# Minibinder mutations against Perkinsus inorganic diphosphatase

The surface this 66-residue minibinder covers on Perkinsus inorganic diphosphatase is made of several strands, their adjoining loops and a helical stretch near the C-terminus. All structures and binding effects here are computed predictions, not measurements.

Target sequence: MRAKFEVATKEVHNPIRQDRRSDGRLRYYGKEPSFNYGALPQTWEDPSVQDEETKLYGDRDPLDLVELGDRPIPTGTVAEVKVLGCFCLLDQGEVDWKVLAINTDDAMSERINSLDDLARYMPGRAEEVMHWFRTYKMLEGKPENEIGYGGRLLPLEKAEKVITSAHKQWEKLIVEVGAKEYWVPRTKK

Starting binder sequence: MKNKRYSFISINEDDYKLRKLLALGILPEVDKDGKIKGVPASIFVDEESKKKEKKIIEKVLKELEK

Here is the predicted structure of the unmutated complex.
Amino acid sequence: MRAKFEVATKEVHNPIRQDRRSDGRLRYYGKEPSFNYGALPQTWEDPSVQDEETKLYGDRDPLDLVELGDRPIPTGTVAEVKVLGCFCLLDQGEVDWKVLAINTDDAMSERINSLDDLARYMPGRAEEVMHWFRTYKMLEGKPENEIGYGGRLLPLEKAEKVITSAHKQWEKLIVEVGAKEYWVPRTKK
Amino acid sequence: MKNKRYSFISINEDDYKLRKLLALGILPEVDKDGKIKGVPASIFVDEESKKKEKKIIEKVLKELEK
């Protein structure tokens, strides 16, 4: 089960509160992926920006990242990663990039620096991840997702262009929109 | 070394408000009650990139004070 959170956007630092079960244990959502999942901070997939190949638009979310190491990373934890590549999930007609990465602390980190290394040292791992994202919403009665760019994993160079673009889209968001919708930390130091 | 390092925060895919907070650069530590206690994290781990990001954040914060 995954942790269920809510955001109190009017409080300092926009606190996230995790729901609890009646027995005091944290409440989690149902299906668990076989990988660590989250996002790259300071990224945004701007819904007004069209992806040239798919002709579809961003999904208004931060850029998603899949971390493939063996050690679980608890929700809310920040880790340092190396990016390996990406794939372009098409979810309900929107672009939803998934970046593949490995924790720099993982035992295999020094050996895995590319999609070729990933295939060599963790055969089938990337395919398992793509299959998960193609099918995971079917439990909710939604259709199977497609993967753009011919269904292919895309190399590190493409992933870094996607990251750079999403970070620039975040910069634009912060300047034009962010403060009116969210509390933003104010540093005087 | 060729591979650039990035920050990653583990989050629940289904919580879209947390995802919008990540777009604003708010990546806090979460306490046992789910409350955010930390400060925003940078996407970058190298010092030169962090310096550039800091200037952007300072500019945004100054605009918010108007």

Each mutant is compared with the parent, the best design up to that point. The first parent is the starting binder, which has no reliable modelled pose.

## Ser7Asp and Leu61Ile

The Ser7Asp/Leu61Ile mutant looks like neither a better nor a worse binder than the parent in the prediction. Asp7, in the binder's first strand, lies against target Val78, while Ile61 in its second helix finds no lasting partner. The parent offers no dependable contacts for comparison, and neither mutation is kept.

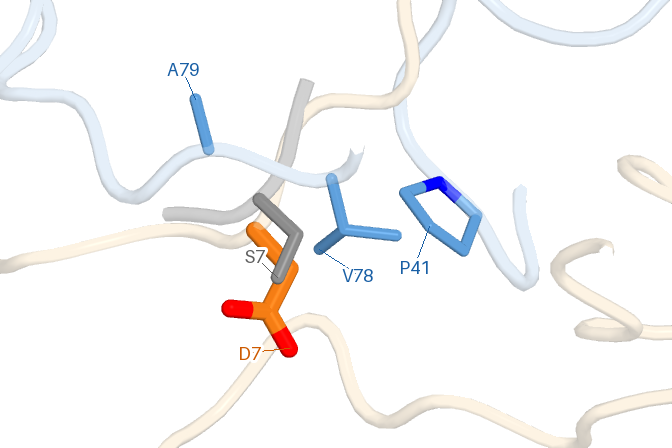
Ser7Asp near target Pro41, Val78 and Ala79, with the old side chain gray, the new one orange and target residues blue. Here and below, any dashes link polar atoms that lie close in one sampled model; the text follows the consensus of the predictions, so the two can differ.

## Ser7Pro, Leu22Ala and Ile43Leu

Under Ser7Pro, Leu22Ala and Ile43Leu, predicted affinity goes up. The binder now has a defined pose, with its Pro7 against target Pro41. Ala22 in its first helix forms a backbone hydrogen bond with target Gln42, which the binder's loop residue Leu43 also touches. Proline may help by stiffening the strand, but this mutant cannot separate the three effects. It becomes the parent.

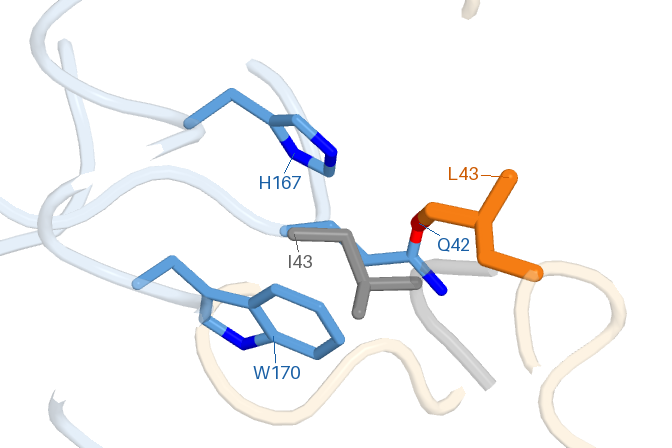
Ile43Leu near target Gln42, His167 and Trp170, with the old binder laid onto the new pose.

## Ile11Phe, Ala23Val and Ile57Leu

Predicted binding after Ile11Phe, Ala23Val and Ile57Leu is on par with the parent's. The binder's Phe11 keeps a backbone bond to target Tyr37 and adds packing on Gly38 and Ala39. Its Val23 repeats alanine's contacts with target Pro62, Trp170 and Tyr182, and its Leu57 only grazes target Gln42. Binder Ser10 loses a bond to target Pro74, so gains and losses may cancel. The parent stays.

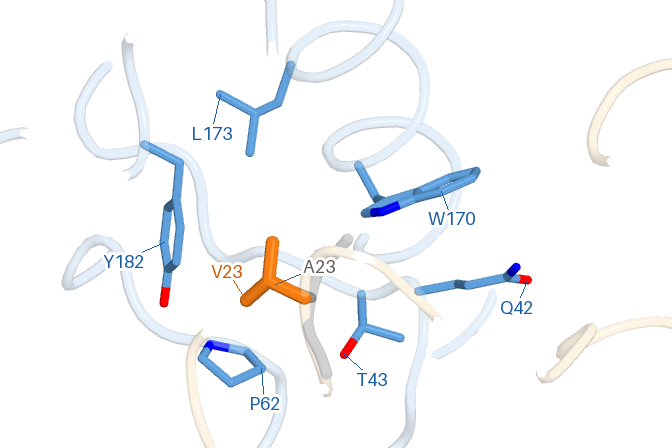
Ala23Val among target Gln42, Pro62, Trp170 and Tyr182.

## Ser10Glu and Arg19Pro

The model suggests that Ser10Glu with Arg19Pro leaves affinity lower than before. The mutant has no reliable pose. In the parent, Ser10 of the first strand hydrogen-bonds to the backbone of target Ile73 and Pro74, where glutamate may be too long. Arg19 of the first helix forms salt bridges with target Asp61 and Asp64; proline removes that charge and may distort the helix. Either mutation could be responsible, and both are dropped.

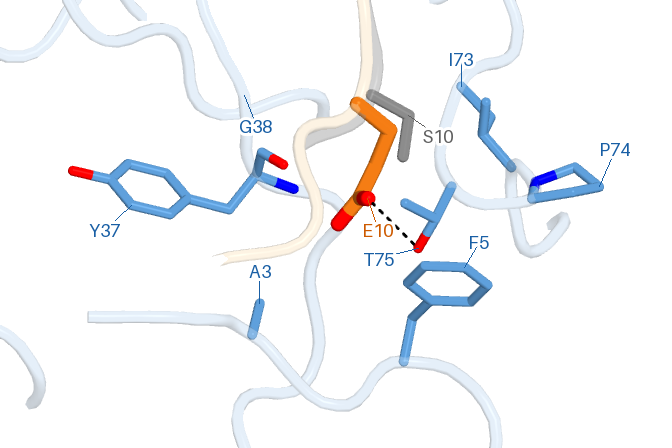
Ser10Glu near target Tyr37, Ile73, Pro74 and Thr75.

## Tyr6Asn, Asp14Leu and Glu53Asp

After Tyr6Asn, Asp14Leu and Glu53Asp, the binder is expected to bind far more loosely. Again no dependable pose emerges. The parent's Tyr6 rests on target Leu40, Val83 and Ile163 and hydrogen-bonds to Glu160, a combination that small, polar asparagine is unlikely to reproduce. Binder Asp14 and Glu53 have little or no contact to lose, so the tyrosine is the likeliest cause, though it is not isolated. The parent stays.

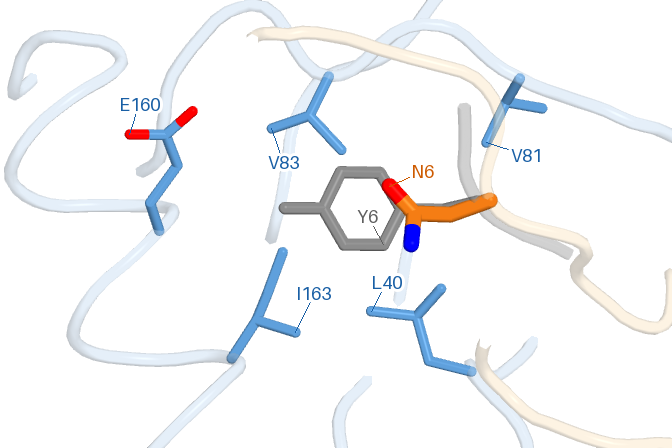
Tyr6Asn among target Leu40, Val81, Val83, Glu160 and Ile163.

## Leu43Ile

Modelled engagement of the target by the Leu43Ile mutant remains about the same. The binder's leucine packs against target Gln42, whereas isoleucine only brushes it. In this pose, that contact seems to matter little. Leucine is retained.

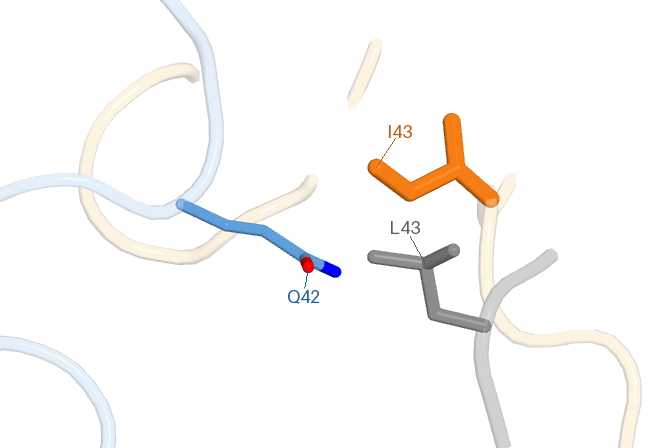
Leu43Ile beside target Gln42, with the old binder laid onto the new pose.

## Glu13Pro and Val45Thr

The Glu13Pro/Val45Thr mutant looks like a better binder than the parent in the prediction. Both mutations sit in binder loops. Pro13 lies on target Tyr37 as glutamate does, and position 45 has no stable contact in either form. The pose shifts, however, and binder Leu43 gains packing on target Leu40 and Ile163 and a backbone bond to Gln42. Proline may restrain its loop, but the local contacts do not explain the shift. Both mutations carry forward.

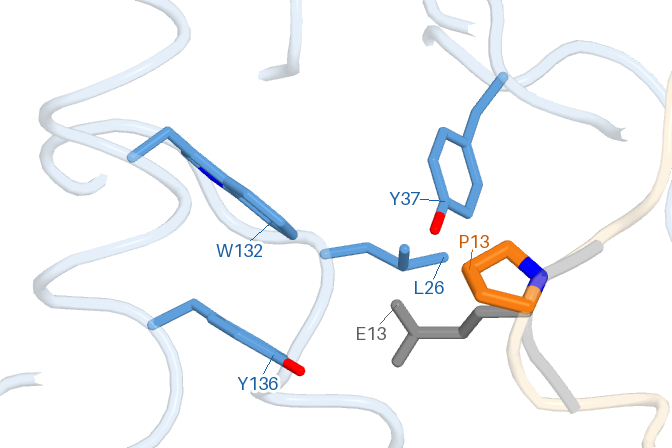
Glu13Pro near target Leu26, Tyr37, Trp132 and Tyr136.

## Ala22Leu and Leu43Ile

Under Ala22Leu and Leu43Ile, computed affinity goes down. The binder's Leu22 reaches target Pro62, but the pose shifts and binder Ala23 loses its hold on Pro62 and Gln42. Binder Ile43 keeps target Leu40 and His167 while giving up Ile163 and the bond to Gln42. Since Leu43Ile alone is neutral in the earlier pose, the bulkier residue 22 is a suspect, although position 43 now has more to lose. Neither mutation is kept.

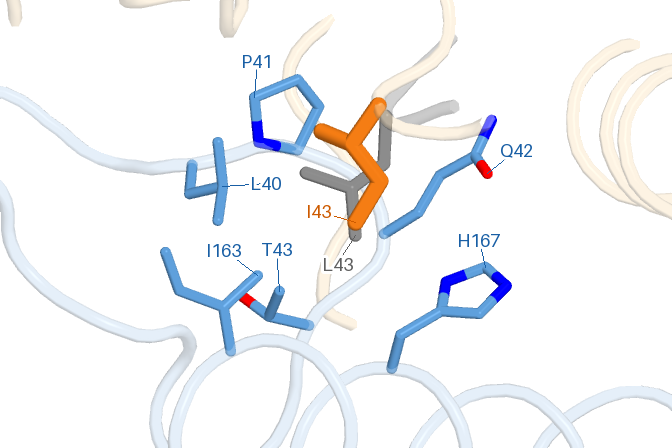
Leu43Ile among target Leu40, Gln42, Ile163 and His167.

## Ala41Val

Predicted binding after Ala41Val is better than the parent's. This binder loop residue sits against target Pro41 and Val78. Valine keeps both partners and adds a backbone hydrogen bond to target Gln42, on which binder Leu43 now also packs. The larger side chain probably fills this nonpolar patch more fully. The mutant becomes the parent.

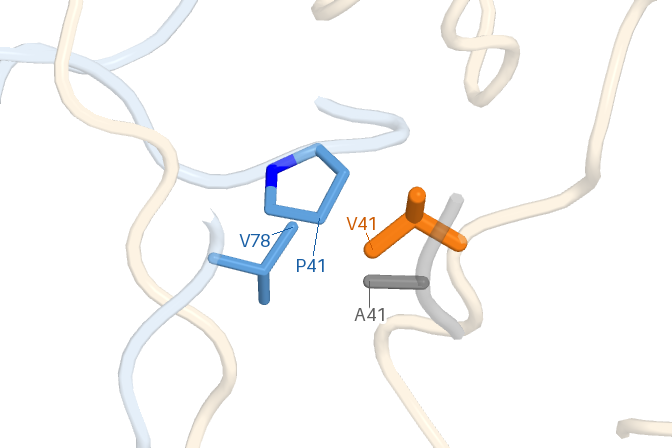
Ala41Val beside target Pro41 and Val78.

## Val41Ile

The model suggests that Val41Ile leaves affinity higher than before. The residue's partners are unchanged, so the extra carbon plausibly improves the same fit. Elsewhere, binder Asn12 and Leu24 gain backbone bonds to target Thr75 and Trp170 respectively, while binder Leu43 stops packing on Gln42. Isoleucine carries forward.

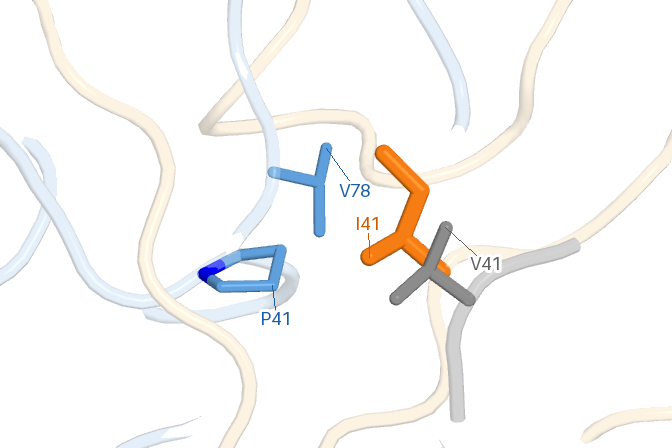
Val41Ile beside target Pro41 and Val78.

## Glu53Gln

After Glu53Gln, the binder is expected to bind more loosely. Glu53, in its second helix, hydrogen-bonds to target Gln42. Glutamine merely packs there and bonds to target His167 and Glu171 instead. Meanwhile, binder Tyr6 loses target Leu40, and binder Asn12 and Leu24 lose their new bonds. The glutamate's link to Gln42 may help seat the whole binder, and it is retained.

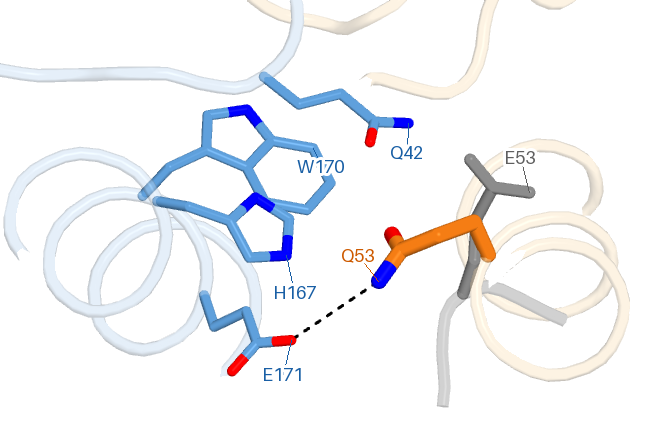
Glu53Gln near target Gln42, His167, Trp170 and Glu171.

## Ile11Phe and Ala23Gln

Modelled engagement of the target by the Ile11Phe/Ala23Gln mutant intensifies. The binder's Phe11 extends its packing from target Gly38 to Ala39. Its Gln23 keeps alanine's contacts, adds a backbone bond with target Gln42, and hydrogen-bonds to the backbone of target Thr43 and Arg60, which a nonpolar side chain cannot do. Phe11 brings no net gain in the earlier mutant containing Val23, which hints at glutamine, but the backgrounds differ. Both mutations carry forward.

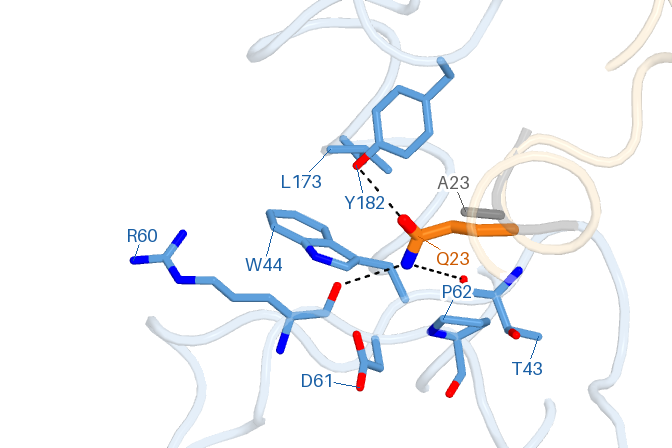
Ala23Gln among target Thr43, Arg60, Pro62 and Tyr182.

## Asp14Glu and Ile41Val

The Asp14Glu/Ile41Val mutant looks like a worse binder than the parent in the prediction. The binder's Glu14 picks up target Tyr29, and its Val41 keeps isoleucine's partners. However, binder Gly25, Val60 and Glu63 lose contacts with target Gln42, Trp183 and Lys180 respectively. The result fits the earlier preference for isoleucine, though Glu14 may contribute. The parent stays.

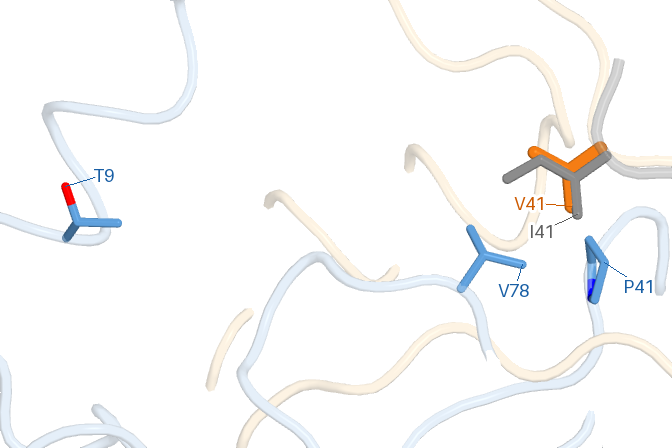
Ile41Val near target Thr9, Pro41 and Val78.

## Pro7Ser

Under Pro7Ser, predicted affinity falls sharply. Serine still touches target Pro41, so the local contacts do not explain the drop. Farther away, binder Leu24, Gly25 and Pro28 lose contacts with target Trp170, Gln42 and Trp183 respectively, while binder Thr45 gains Glu80. Proline's rigid ring may hold the first strand in a shape that positions the rest of the binder. Proline is retained.

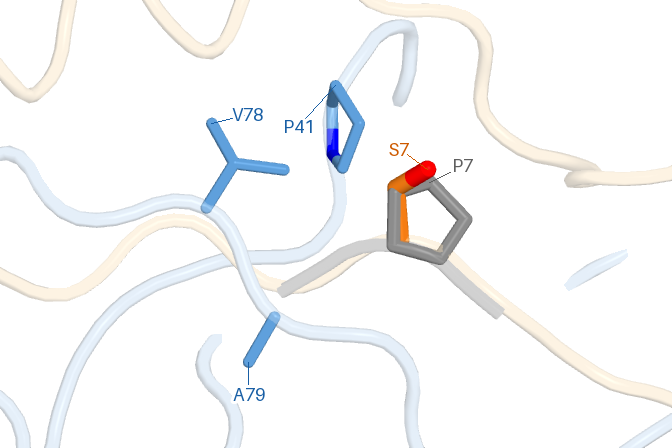
Pro7Ser near target Pro41, Val78 and Ala79.

## Ile26Ala, Leu27Val and Ile36Glu

Predicted binding after Ile26Ala, Leu27Val and Ile36Glu is worse than the parent's. These residues, in the binder's second and third strands, all touch target Trp183 in the parent, Leu27 only lightly. In the mutant, binder Ala26 meets target Phe5, Val27 meets target Val78, and Glu36 has no lasting partner. The pose shifts, and binder Gln23 loses target Gln42, Thr43 and Tyr182. Removing nonpolar cover from the tryptophan is a plausible cause, and all three mutations are dropped.

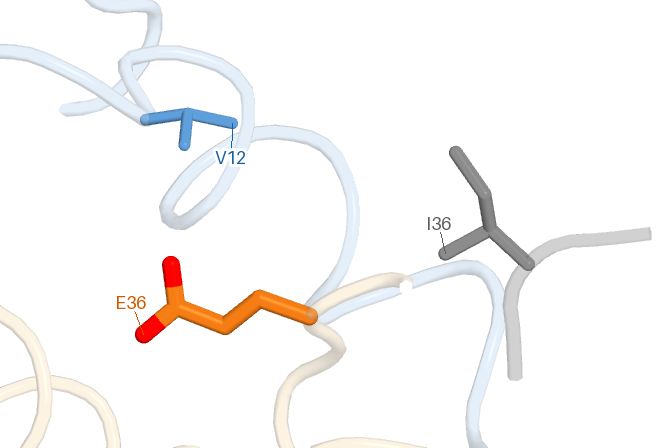
Ile36Glu with target Val12, with the old binder laid onto the new pose.

## The resulting design

The best design is the Ile11Phe/Ala23Gln mutant, which also carries Ser7Pro, Glu13Pro, Leu22Ala, Ala41Ile, Ile43Leu and Val45Thr. It has a confidently modelled interface and is predicted to bind far better than the starting binder.

Final binder sequence: MKNKRYPFISFNPDDYKLRKLAQLGILPEVDKDGKIKGVPISLFTDEESKKKEKKIIEKVLKELEK

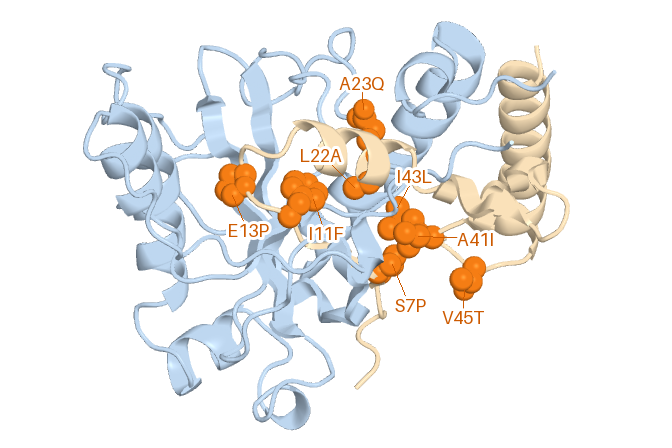
The final complex, with the target pale blue, the binder pale orange and side chains that differ from the start as orange spheres.

## What the target wants

The predictions favor a binder whose first strand pairs with the target backbone around Ala39, Ala79 and Val81. Single mutations give the clearest support for three binder residues: rigid Pro7 against target Pro41, bulky Ile41 over target Pro41 and Val78, and Glu53 bonded to target Gln42.

Grouped mutations and modelled contacts suggest the rest. The binder appears to need aromatic Tyr6 and aliphatic Leu43 by target Leu40 and Ile163, small polar Ser10 by target Ile73, and positive Arg19 opposite target Asp64. The predictions also favor a small binder residue 22, a long hydrogen-bonding residue 23, and nonpolar binder residues 26 and 36 around target Trp183.

They disfavor serine at binder position 7, a smaller residue at 41 and glutamine at 53. With less certainty, they also argue against shrinking the binder's Tyr6, putting proline in place of its Arg19, or adding negative charge at its positions 10 and 36.